# Recognizing the loops of a cupin with a nanobody

A surface rich in glycine, alanine and proline offers a binder few large side chains to grip. This site on a cupin domain-containing protein from Acetobacteraceae poses that problem: it consists mostly of loops, with one tyrosine and scattered charges among the small residues. All structures and effects on binding described here are computational predictions, not experimental measurements.

Target sequence: MAFNKRSPLIVAGFAAAFAAGLFADRLVPHADAQSGPAPLTPQIVNLFSMTDEEIGNLIPNTDLRSRTLAATPEGTVGVQSGNVMRHYHADAHEIQLILQGEGSFWLGDRQVQVKPGDLIIIPRGVAHAGSRATTGRFRALAIKLPPQRAGDTVPAPAP

Starting nanobody: QVQLVESGGGSAQPGGSLRLSCAVSGSTSGIDLYGWFRQAPGKQRELVARILKESGSTNYADSVKGRFTISRDNGWNTVYLQSNSLKPEDSAVYYCNVKSLNRRSGTARDYWGQGTQVTVSS

Predicted complex (target, then binder):
């Protein structure tokens, strides 16, 4: 007699889920362990001309839209629109290029001003974001090395 | 600042169980994330399980899902890895890890235990 119910072991936590980490996971189809990541396809994407709708819907309880554009075992490339709560990544290094918007951004212990053209190098373990646009709406290219996993995004409220 | 002492390693038969424990002491109020990692000879250290202190959310390597469970005591003084249905492929040195954010620097720091050997015979 088989009792085995395949309950999804989705821990619906009261966990504060950071949009950047959980959002990327929720928008990219998650392959089974057996199938691995889908191969990249050749393509050109113009990140300046994308609309916020093309990037995606607001993630619930956030001011963030996000879209994964490329994913491999080595890393991900995506685009984000909006403000992101301050956090750090346990596993991933992150590189962001600001495409649009100006305003404040945490990098470690410093709150700095960022603007289009700024490339932000964020080693794993370094608290960042907590962003607040004062001109326009932030849009950024985001590279994660390696890809984020569930649990990689750790809340880091400002002191 | 934070000290970690693992215990509970040893030998098991395939299909058996072991319960690993990690005693956590020192300045623990800043800890954000507890985890277990493992390293087999000739392989890179890999995540086995992690638990976020604030929410209690857990994450597992695919190779251990459904067999291993990370948990902790009420005071977060001890973090456990209940390791069931053990396979020879689970043989490795298991390390406890915590990450602690220094709010003044904005930089998280890793703390590692010395490791405990788990050996599953065939």
């Amino acid at each position: 007699m088989a009792f085995n119910k395949r309950s999804p072991l989705i821990v619906a936590g009261f966990a504060a889920a950071f949009a950047a980490g959980l959002f990327a996971d929720r928008l990219v189809p998650h392959a089974d362990a057996q199938s691995g990541p889908a191969p990249l396809t050749p393509q050109i994407v113009n990140l300046f001309s994308m609309t916020d709708e093309e990037i995606g819907n607001l993630i619930p309880n956030t001011d963030l839209r996000s879209r994964t554009l490329a994913a491999t075992p080595e890393g991900t490339v995506g685009v984000q629109s909006g403000n992101v709560m301050r956090h750090y990544h346990a596993d991933a290094h992150e590189i962001q290029l600001i495409l649009q918007g100006e305003g404040s951004f945490w990098l470690g212990d410093r709150q700095v001003q960022v603007k289009p053209g700024d490339l932000i190098i964020i080693p794993r373990g370094v608290a960042h974001a907590g962003s607040r646009a004062t001109t326009g709406r932030f849009r950024a290219l985001a590279i994660k090395l390696p890809p984020q996993r569930a649990g990689d995004t750790v809340p880091a409220p400002a002191p | 600042q934070v000290q970690l002492v693992e215990s509970g390693g040893g030998s098991a038969q395939p299909g058996g169980s072991l319960r690993l424990s990690c005693a956590v002491s020192g300045s623990t109020s800043g800890i954000d994330l507890y985890g277990w990692f493992r390293q087999a000879p000739g392989k890179q250290r890999e995540l086995v399980a992690r638990i976020l202190k604030e929410s209690g959310s857990t994450n597992y390597a695919d190779s251990v899902k459904g067999r291993f469970t990370i948990s902790r005591d009420n005071g977060w003084n001890t973090v456990y890895l209940q390791s069931n249905s053990l396979k020879p492929e689970d043989s490795a040195v298991y390390y406890c890890n915590v990450k602690s954010l220094n709010r003044r620097s904005g930089t998280a720091r890793d703390y590692w235990g010395q490791g405990t050997q788990v050996t599953v015979s065939s």

Numbering is sequential along each chain and follows no antibody scheme. In the starting model, Asp32 of the nanobody's CDR1 meets target Tyr88. In CDR2, Arg50 pairs with target Asp91, while Leu52 and Asn59 touch target Pro155 and Ala150. In CDR3, Lys99 and Leu101 supply packing, and Ser105, Gly106 and Ala108 form main-chain hydrogen bonds with target Asp109, Ala127 and Gly125, respectively.

Each step applies one edit to the template, meaning the best design so far.

## Step 1: D32Q

Binder Asp32 hydrogen-bonds to target Tyr88 and rests against that ring and Val154. With the longer, neutral glutamine, the design ranks better and becomes the template.

Gln32 keeps these contacts and adds a hydrogen bond to the backbone of target Pro155. The pose shifts, and binder Lys99 gains a hydrogen bond to the backbone of target Ala90. Glutamine probably helps because its amide reaches farther and can donate to a carbonyl, which a carboxylate cannot.

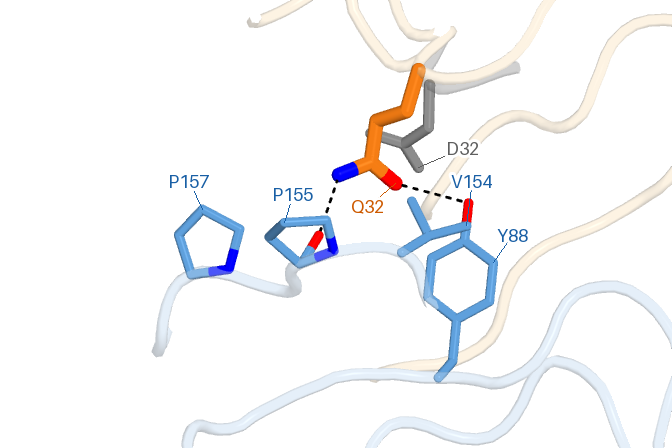
D32Q, with the old side chain in gray, the new one in orange, and target Tyr88, Val154, Pro155 and Pro157 in blue. Only one of the repeated predictions is pictured each time, with dashes for its possible hydrogen bonds; some don't hold up in repeat predictions, and the text doesn't count them.

## Step 2: N59K

Lysine replaces binder Asn59, which lies against target Ala150. Predicted affinity is far lower. The variant cannot be placed reliably, so its contacts are unknown; a long cation may be unwelcome near target Arg149.

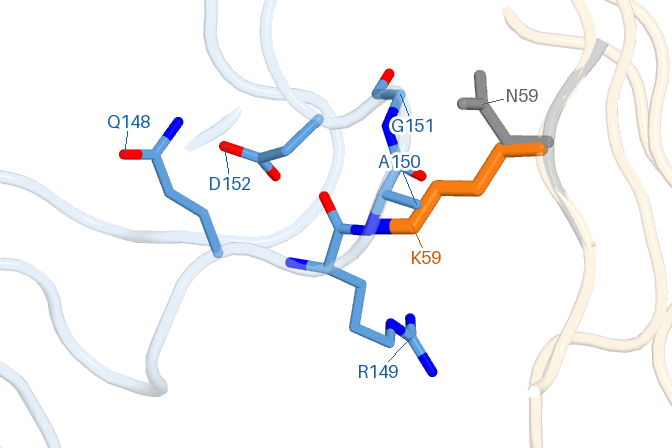
N59K, overlaid on the template's pose, beside target residues Gln148 to Asp152.

## Step 3: L33H

Leu33 in CDR1 only grazes target Ala90 and Val154. Histidine here is strongly disfavored by the calculation, and no dependable pose emerges. Such light contacts do not explain so large a loss; leucine may instead support the loop that carries Gln32.

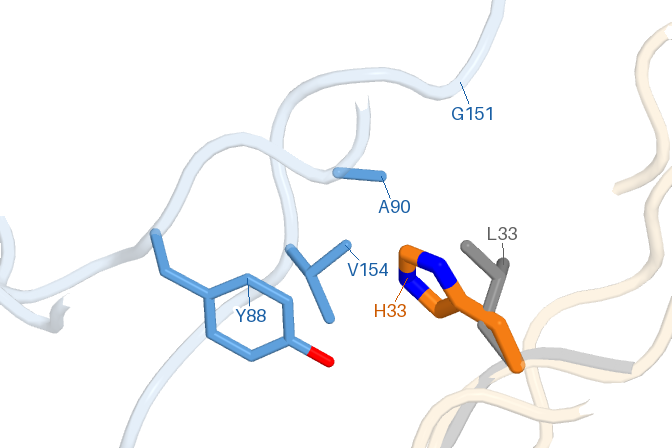
L33H, overlaid on the template's pose, with target Tyr88, Ala90, Gly151 and Val154.

## Step 4: R50P

Binder Arg50 forms a salt bridge with target Asp91 and a hydrogen bond to the Ala150 backbone, though it sits near the like charge of target Arg149. With proline in its place, the design ranks far worse.

The nanobody adopts a different pose, in which Pro50 has no lasting contact with the target. Proline removes the charge and may also distort the strand leading into CDR2.

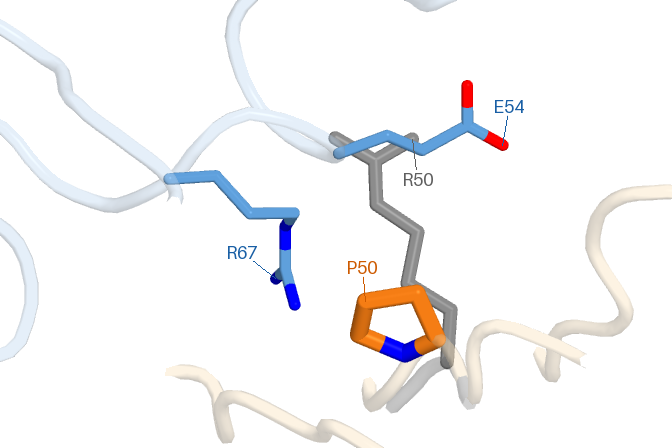
R50P, with the template overlaid on the new pose, near target Glu54 and Arg67.

## Step 5: R50W

Tryptophan replaces the same arginine, the partner of target Asp91. The edit is predicted to impair binding severely, and the model finds no convincing arrangement. An indole offers bulk and a hydrogen-bond donor, but these apparently cannot stand in for a flexible cation.

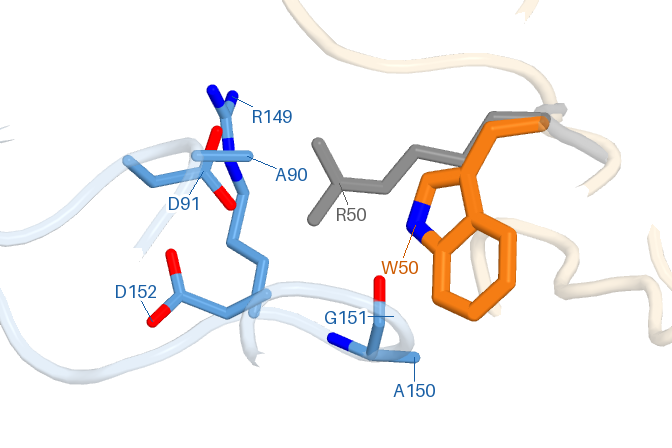
R50W, overlaid on the template's pose, with target Ala90, Asp91 and Arg149 to Asp152.

## Step 6: R103Y

Arg103 in CDR3 hydrogen-bonds to the backbone of target Ala158, near the chain's end. Changing it to tyrosine makes predicted affinity much lower and leaves the pose uncertain. A rigid ring may be unable to present its donor where arginine does.

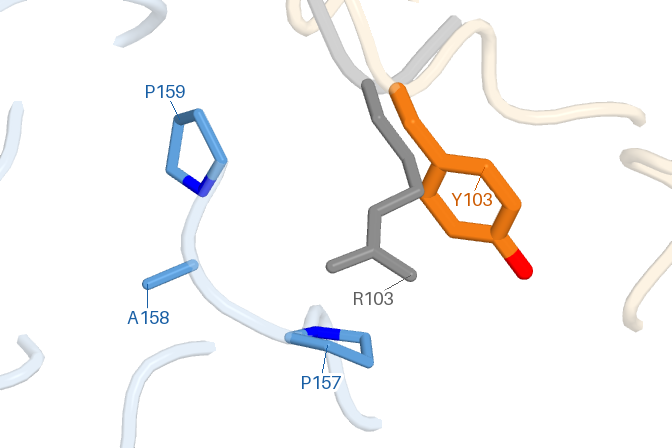
R103Y, overlaid on the template's pose, with target Pro157, Ala158 and Pro159.

## Step 7: R103I

Isoleucine puts a branched hydrocarbon where binder Arg103 bonds to target Ala158, between two prolines. The design ranks worse.

Ile103 lies against target Pro159, but the hydrogen bond is gone, the pose shifts, and binder Asn59 loses its packing with target Ala150. The new nonpolar contact seems too little compensation.

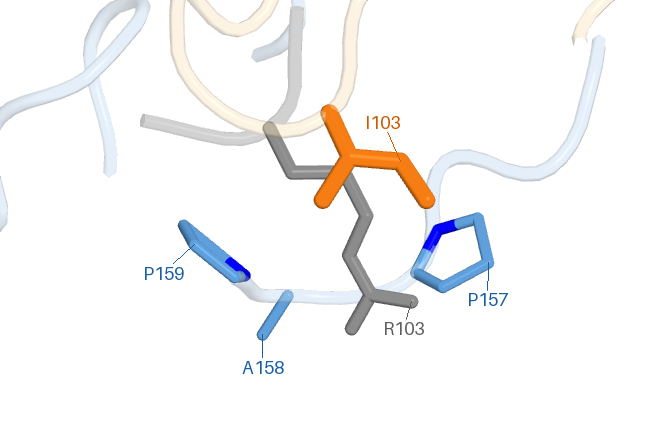
R103I beside target Pro157, Ala158 and Pro159.

## Step 8: L101S

Leu101 in CDR3 nestles against target Tyr88 and Ala156. Small, polar serine at this position is heavily disfavored by the calculation. Ser101 holds no consistent contact and the nanobody shifts, suggesting that nonpolar bulk here helps seat CDR3.

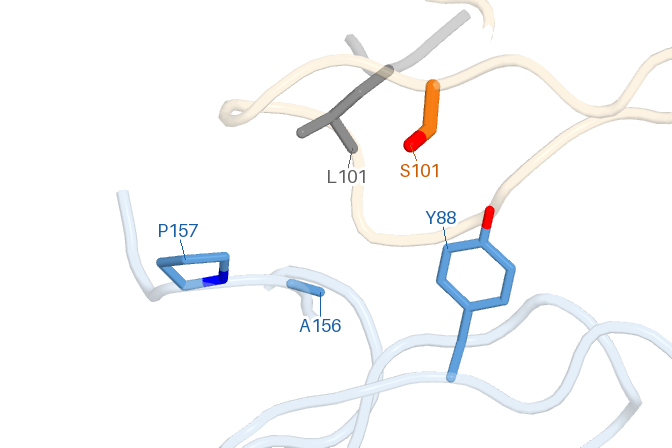
L101S with target Tyr88, Ala156 and Pro157.

## Step 9: L33N

Asparagine, similar to leucine in shape but polar, replaces binder Leu33 at its glancing contact with target Ala90 and Val154. The variant ranks far worse and has no trustworthy pose. Together with the histidine result, this suggests that the position needs hydrophobic character, perhaps for the nanobody's own packing.

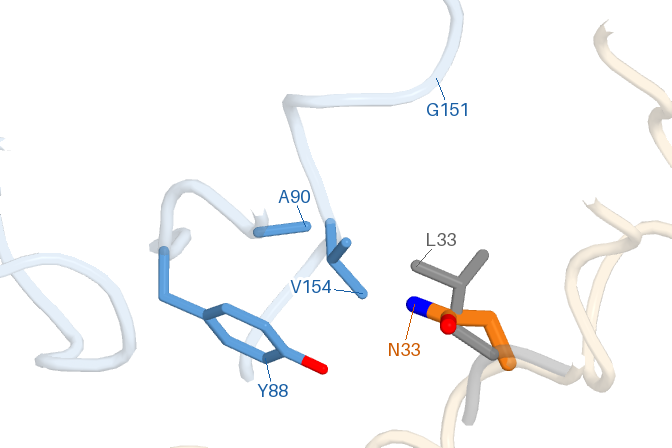
L33N, overlaid on the template's pose, with target Tyr88, Ala90, Gly151 and Val154.

## Step 10: R50F

Phenylalanine removes the charge that binder Arg50 holds near both Asp91 and Arg149 of the target. Predicted affinity is far lower, and the complex cannot be modelled with confidence. As with proline and tryptophan, losing the salt bridge likely outweighs any relief from repulsion.

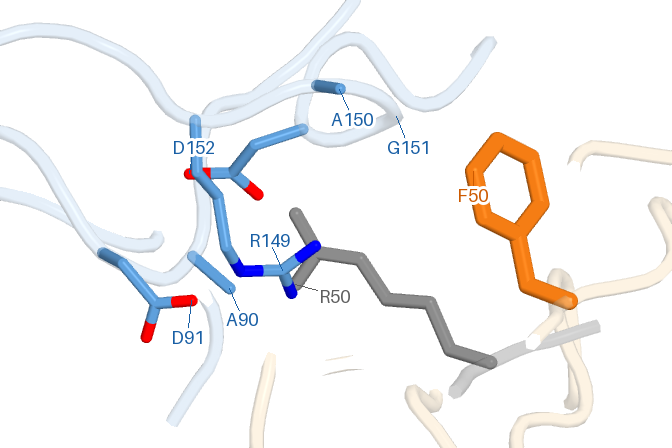
R50F with target Ala90, Asp91 and Arg149 to Asp152.

## Step 11: L101R

Arginine brings length and charge to the place where binder Leu101 touches target Tyr88 and Ala156. This edit is predicted to impair binding greatly.

Arg101 retains both packing partners but comes close to target Arg86. The pose shifts, and binder Ser105 loses its main-chain bond with target Asp109. Repulsion between the arginines is a plausible cause.

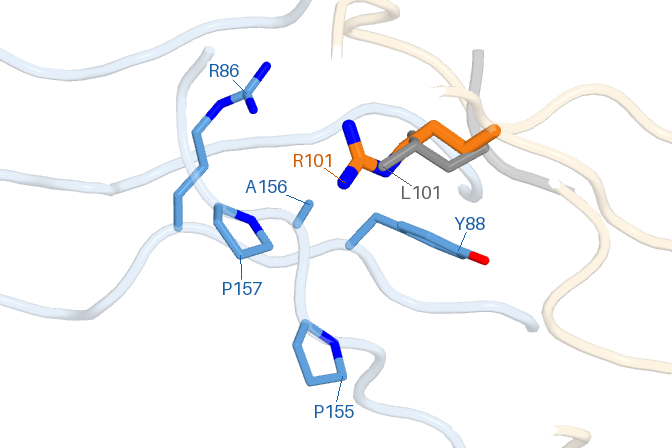
L101R with target Arg86, Tyr88 and Pro155 to Pro157.

## Step 12: A108G

Ala108 in CDR3 fits against target Tyr88 and Gly125 and shares a main-chain hydrogen bond with the latter. Trimmed to glycine, it yields a design that ranks far worse.

The position no longer contacts the target steadily, and in the shifted pose binder Gln32 loses its packing with Tyr88. The methyl group probably both fills a small space and restrains the backbone.

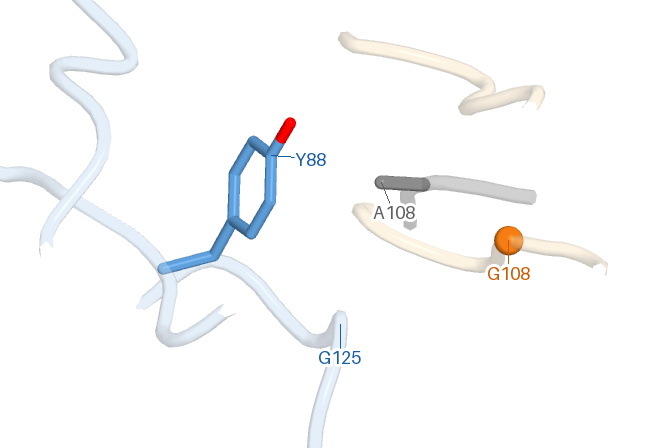
A108G beside target Tyr88 and Gly125.

## Step 13: A108K

Lysine extends binder Ala108 into a long, charged chain beside target Tyr88 and Gly125. The calculation strongly disfavors it and settles on no reliable pose. Crowding is a reasonable guess, though there are no contacts to confirm it.

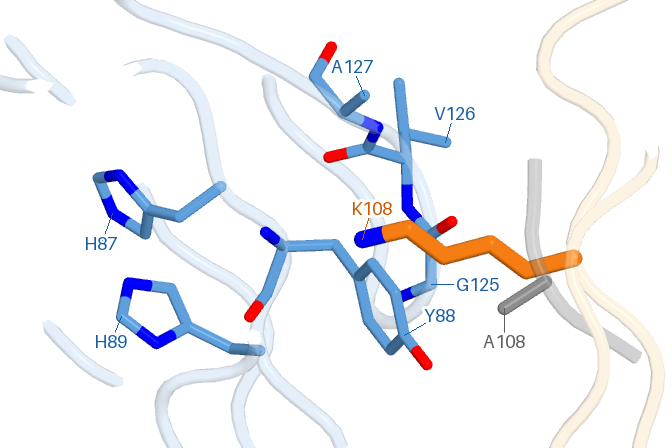
A108K, overlaid on the template's pose, with target His87 to His89 and Gly125 to Ala127.

## Step 14: R103V

Valine replaces binder Arg103, the hydrogen-bond partner of target Ala158. Predicted affinity is much lower.

Val103 merely brushes target Pro159. As the pose shifts, binder Asn59 loses its packing with target Ala150, and binder Lys99 its bond to target Ala90. Valine lacks a side-chain donor, like isoleucine, and being smaller it presumably recovers less through packing.

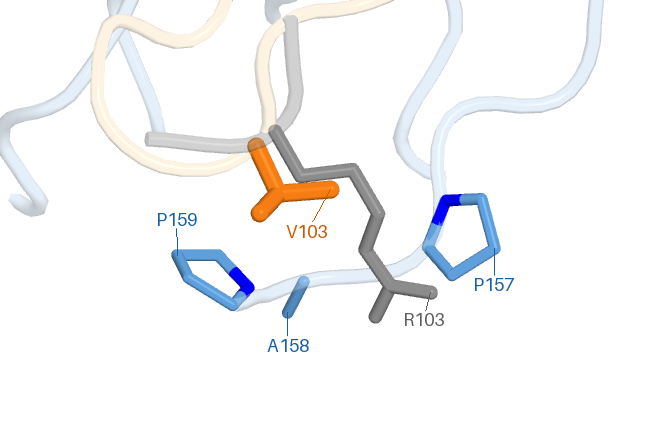
R103V beside target Pro157, Ala158 and Pro159.

## Step 15: G106D

Gly106 in CDR3 bonds through its backbone to that of target Ala127. With aspartate here, the design ranks worse.

Asp106 keeps that bond, touches target Arg86 and Gly108, and forms a salt bridge with Arg86. However, binder Leu101 loses contact with target Ala156. The ion pair may not repay the lost packing and the cost of stripping water from a carboxylate.

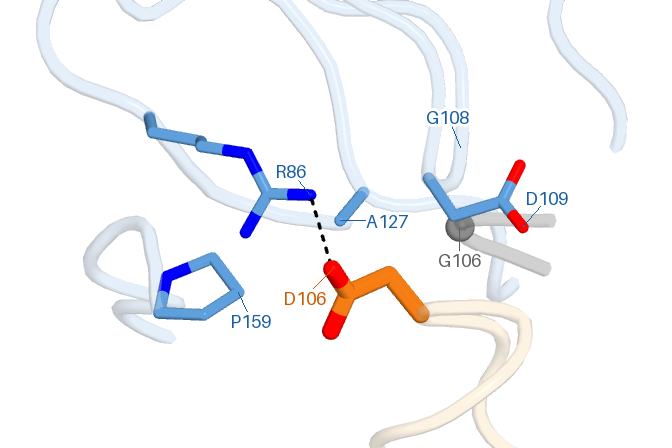
G106D with target Arg86, Gly108, Asp109, Ala127 and Pro159.

## Step 16: A108N

Asparagine adds a compact amide where binder Ala108 meets target Tyr88 and Gly125. The edit is predicted to impair binding sharply.

Asn108 preserves the packing and the main-chain bond, so the contacts alone do not explain the result. The pose does shift, which, taken with glycine and lysine, hints at a space sized for a methyl group.

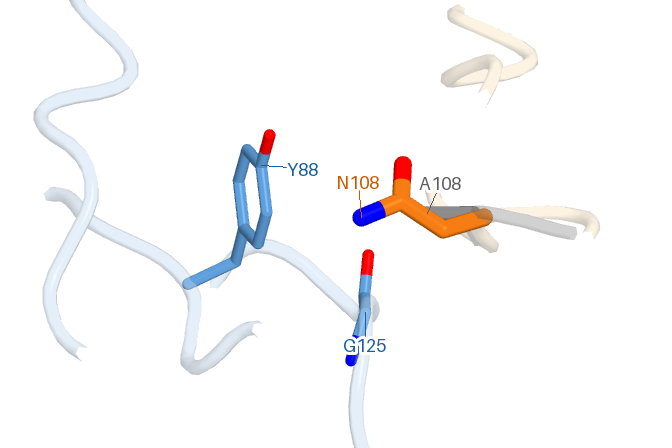
A108N, with the template overlaid on the new pose, beside target Tyr88 and Gly125.

## Step 17: Q32V

Binder Gln32 lies against target Tyr88 and Val154 and hydrogen-bonds to Tyr88 and the Pro155 backbone. A valine here ranks far worse. It keeps the packing, but the hydrogen bonds vanish and the pose shifts, implying that glutamine's value lies largely in its amide.

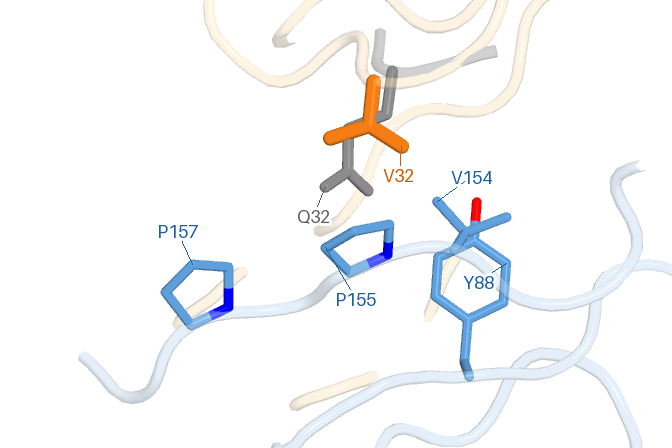
Q32V with target Tyr88, Val154, Pro155 and Pro157.

## Step 18: L101F

Phenylalanine sets an aromatic ring where binder Leu101 touches target Tyr88 and Ala156. Predicted affinity is higher, and the edit joins the template.

Phe101 keeps both partners and also reaches target Ala127 and Pro157. Its broad, neutral face probably suits this nonpolar patch, supplying the bulk that serine lacks without arginine's charge.

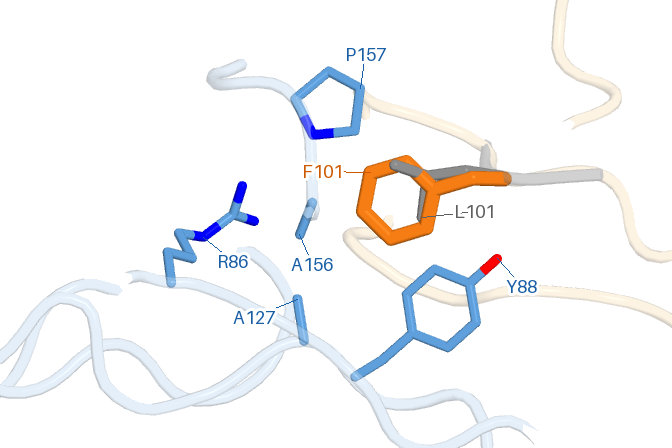
L101F with target Arg86, Tyr88, Ala127, Ala156 and Pro157.

## The resulting design

The best design carries D32Q and L101F. It ranks far better than the starting nanobody, and its interface is predicted with confidence.

Final nanobody: QVQLVESGGGSAQPGGSLRLSCAVSGSTSGIQLYGWFRQAPGKQRELVARILKESGSTNYADSVKGRFTISRDNGWNTVYLQSNSLKPEDSAVYYCNVKSFNRRSGTARDYWGQGTQVTVSS

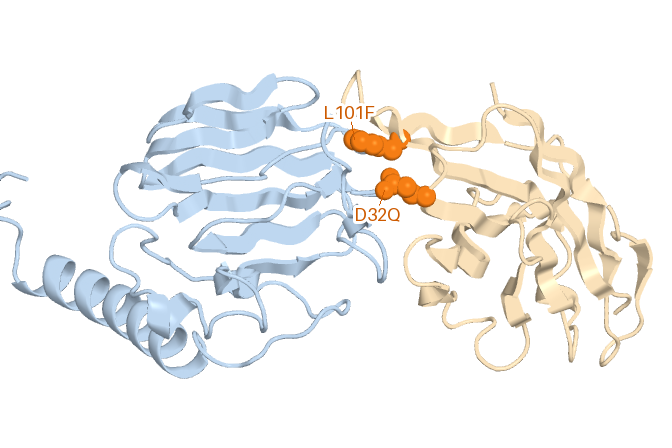
The whole final complex, with the target in pale blue, the binder in pale orange, and the side chains from D32Q and L101F as orange spheres.

## What this target wants from a binder

The predictions favor surrounding target Tyr88 with complementary side chains. Binder position 32 does best with glutamine, whose amide reaches both the tyrosine and the Pro155 backbone. Position 101 prefers a large, uncharged hydrophobe, with phenylalanine the best of those tried. Position 108 prefers alanine to both smaller and larger replacements.

Around this center, the models favor keeping binder Arg50 opposite target Asp91, binder Arg103 within reach of the target's Ala158 backbone, and the main-chain bonds of CDR3 residues 105, 106 and 108. Binder Leu33 and Asn59 also appear worth keeping despite their modest contacts.

The calculation disfavors polar residues at binder position 33, new positive charges at 59, 101 or 108, and trading hydrogen bonds for nonpolar contact at 32 or 103. Even an added salt bridge, as at 106, can come with lower predicted affinity. The favored edits keep a residue's existing contacts and extend them to neighboring parts of the target.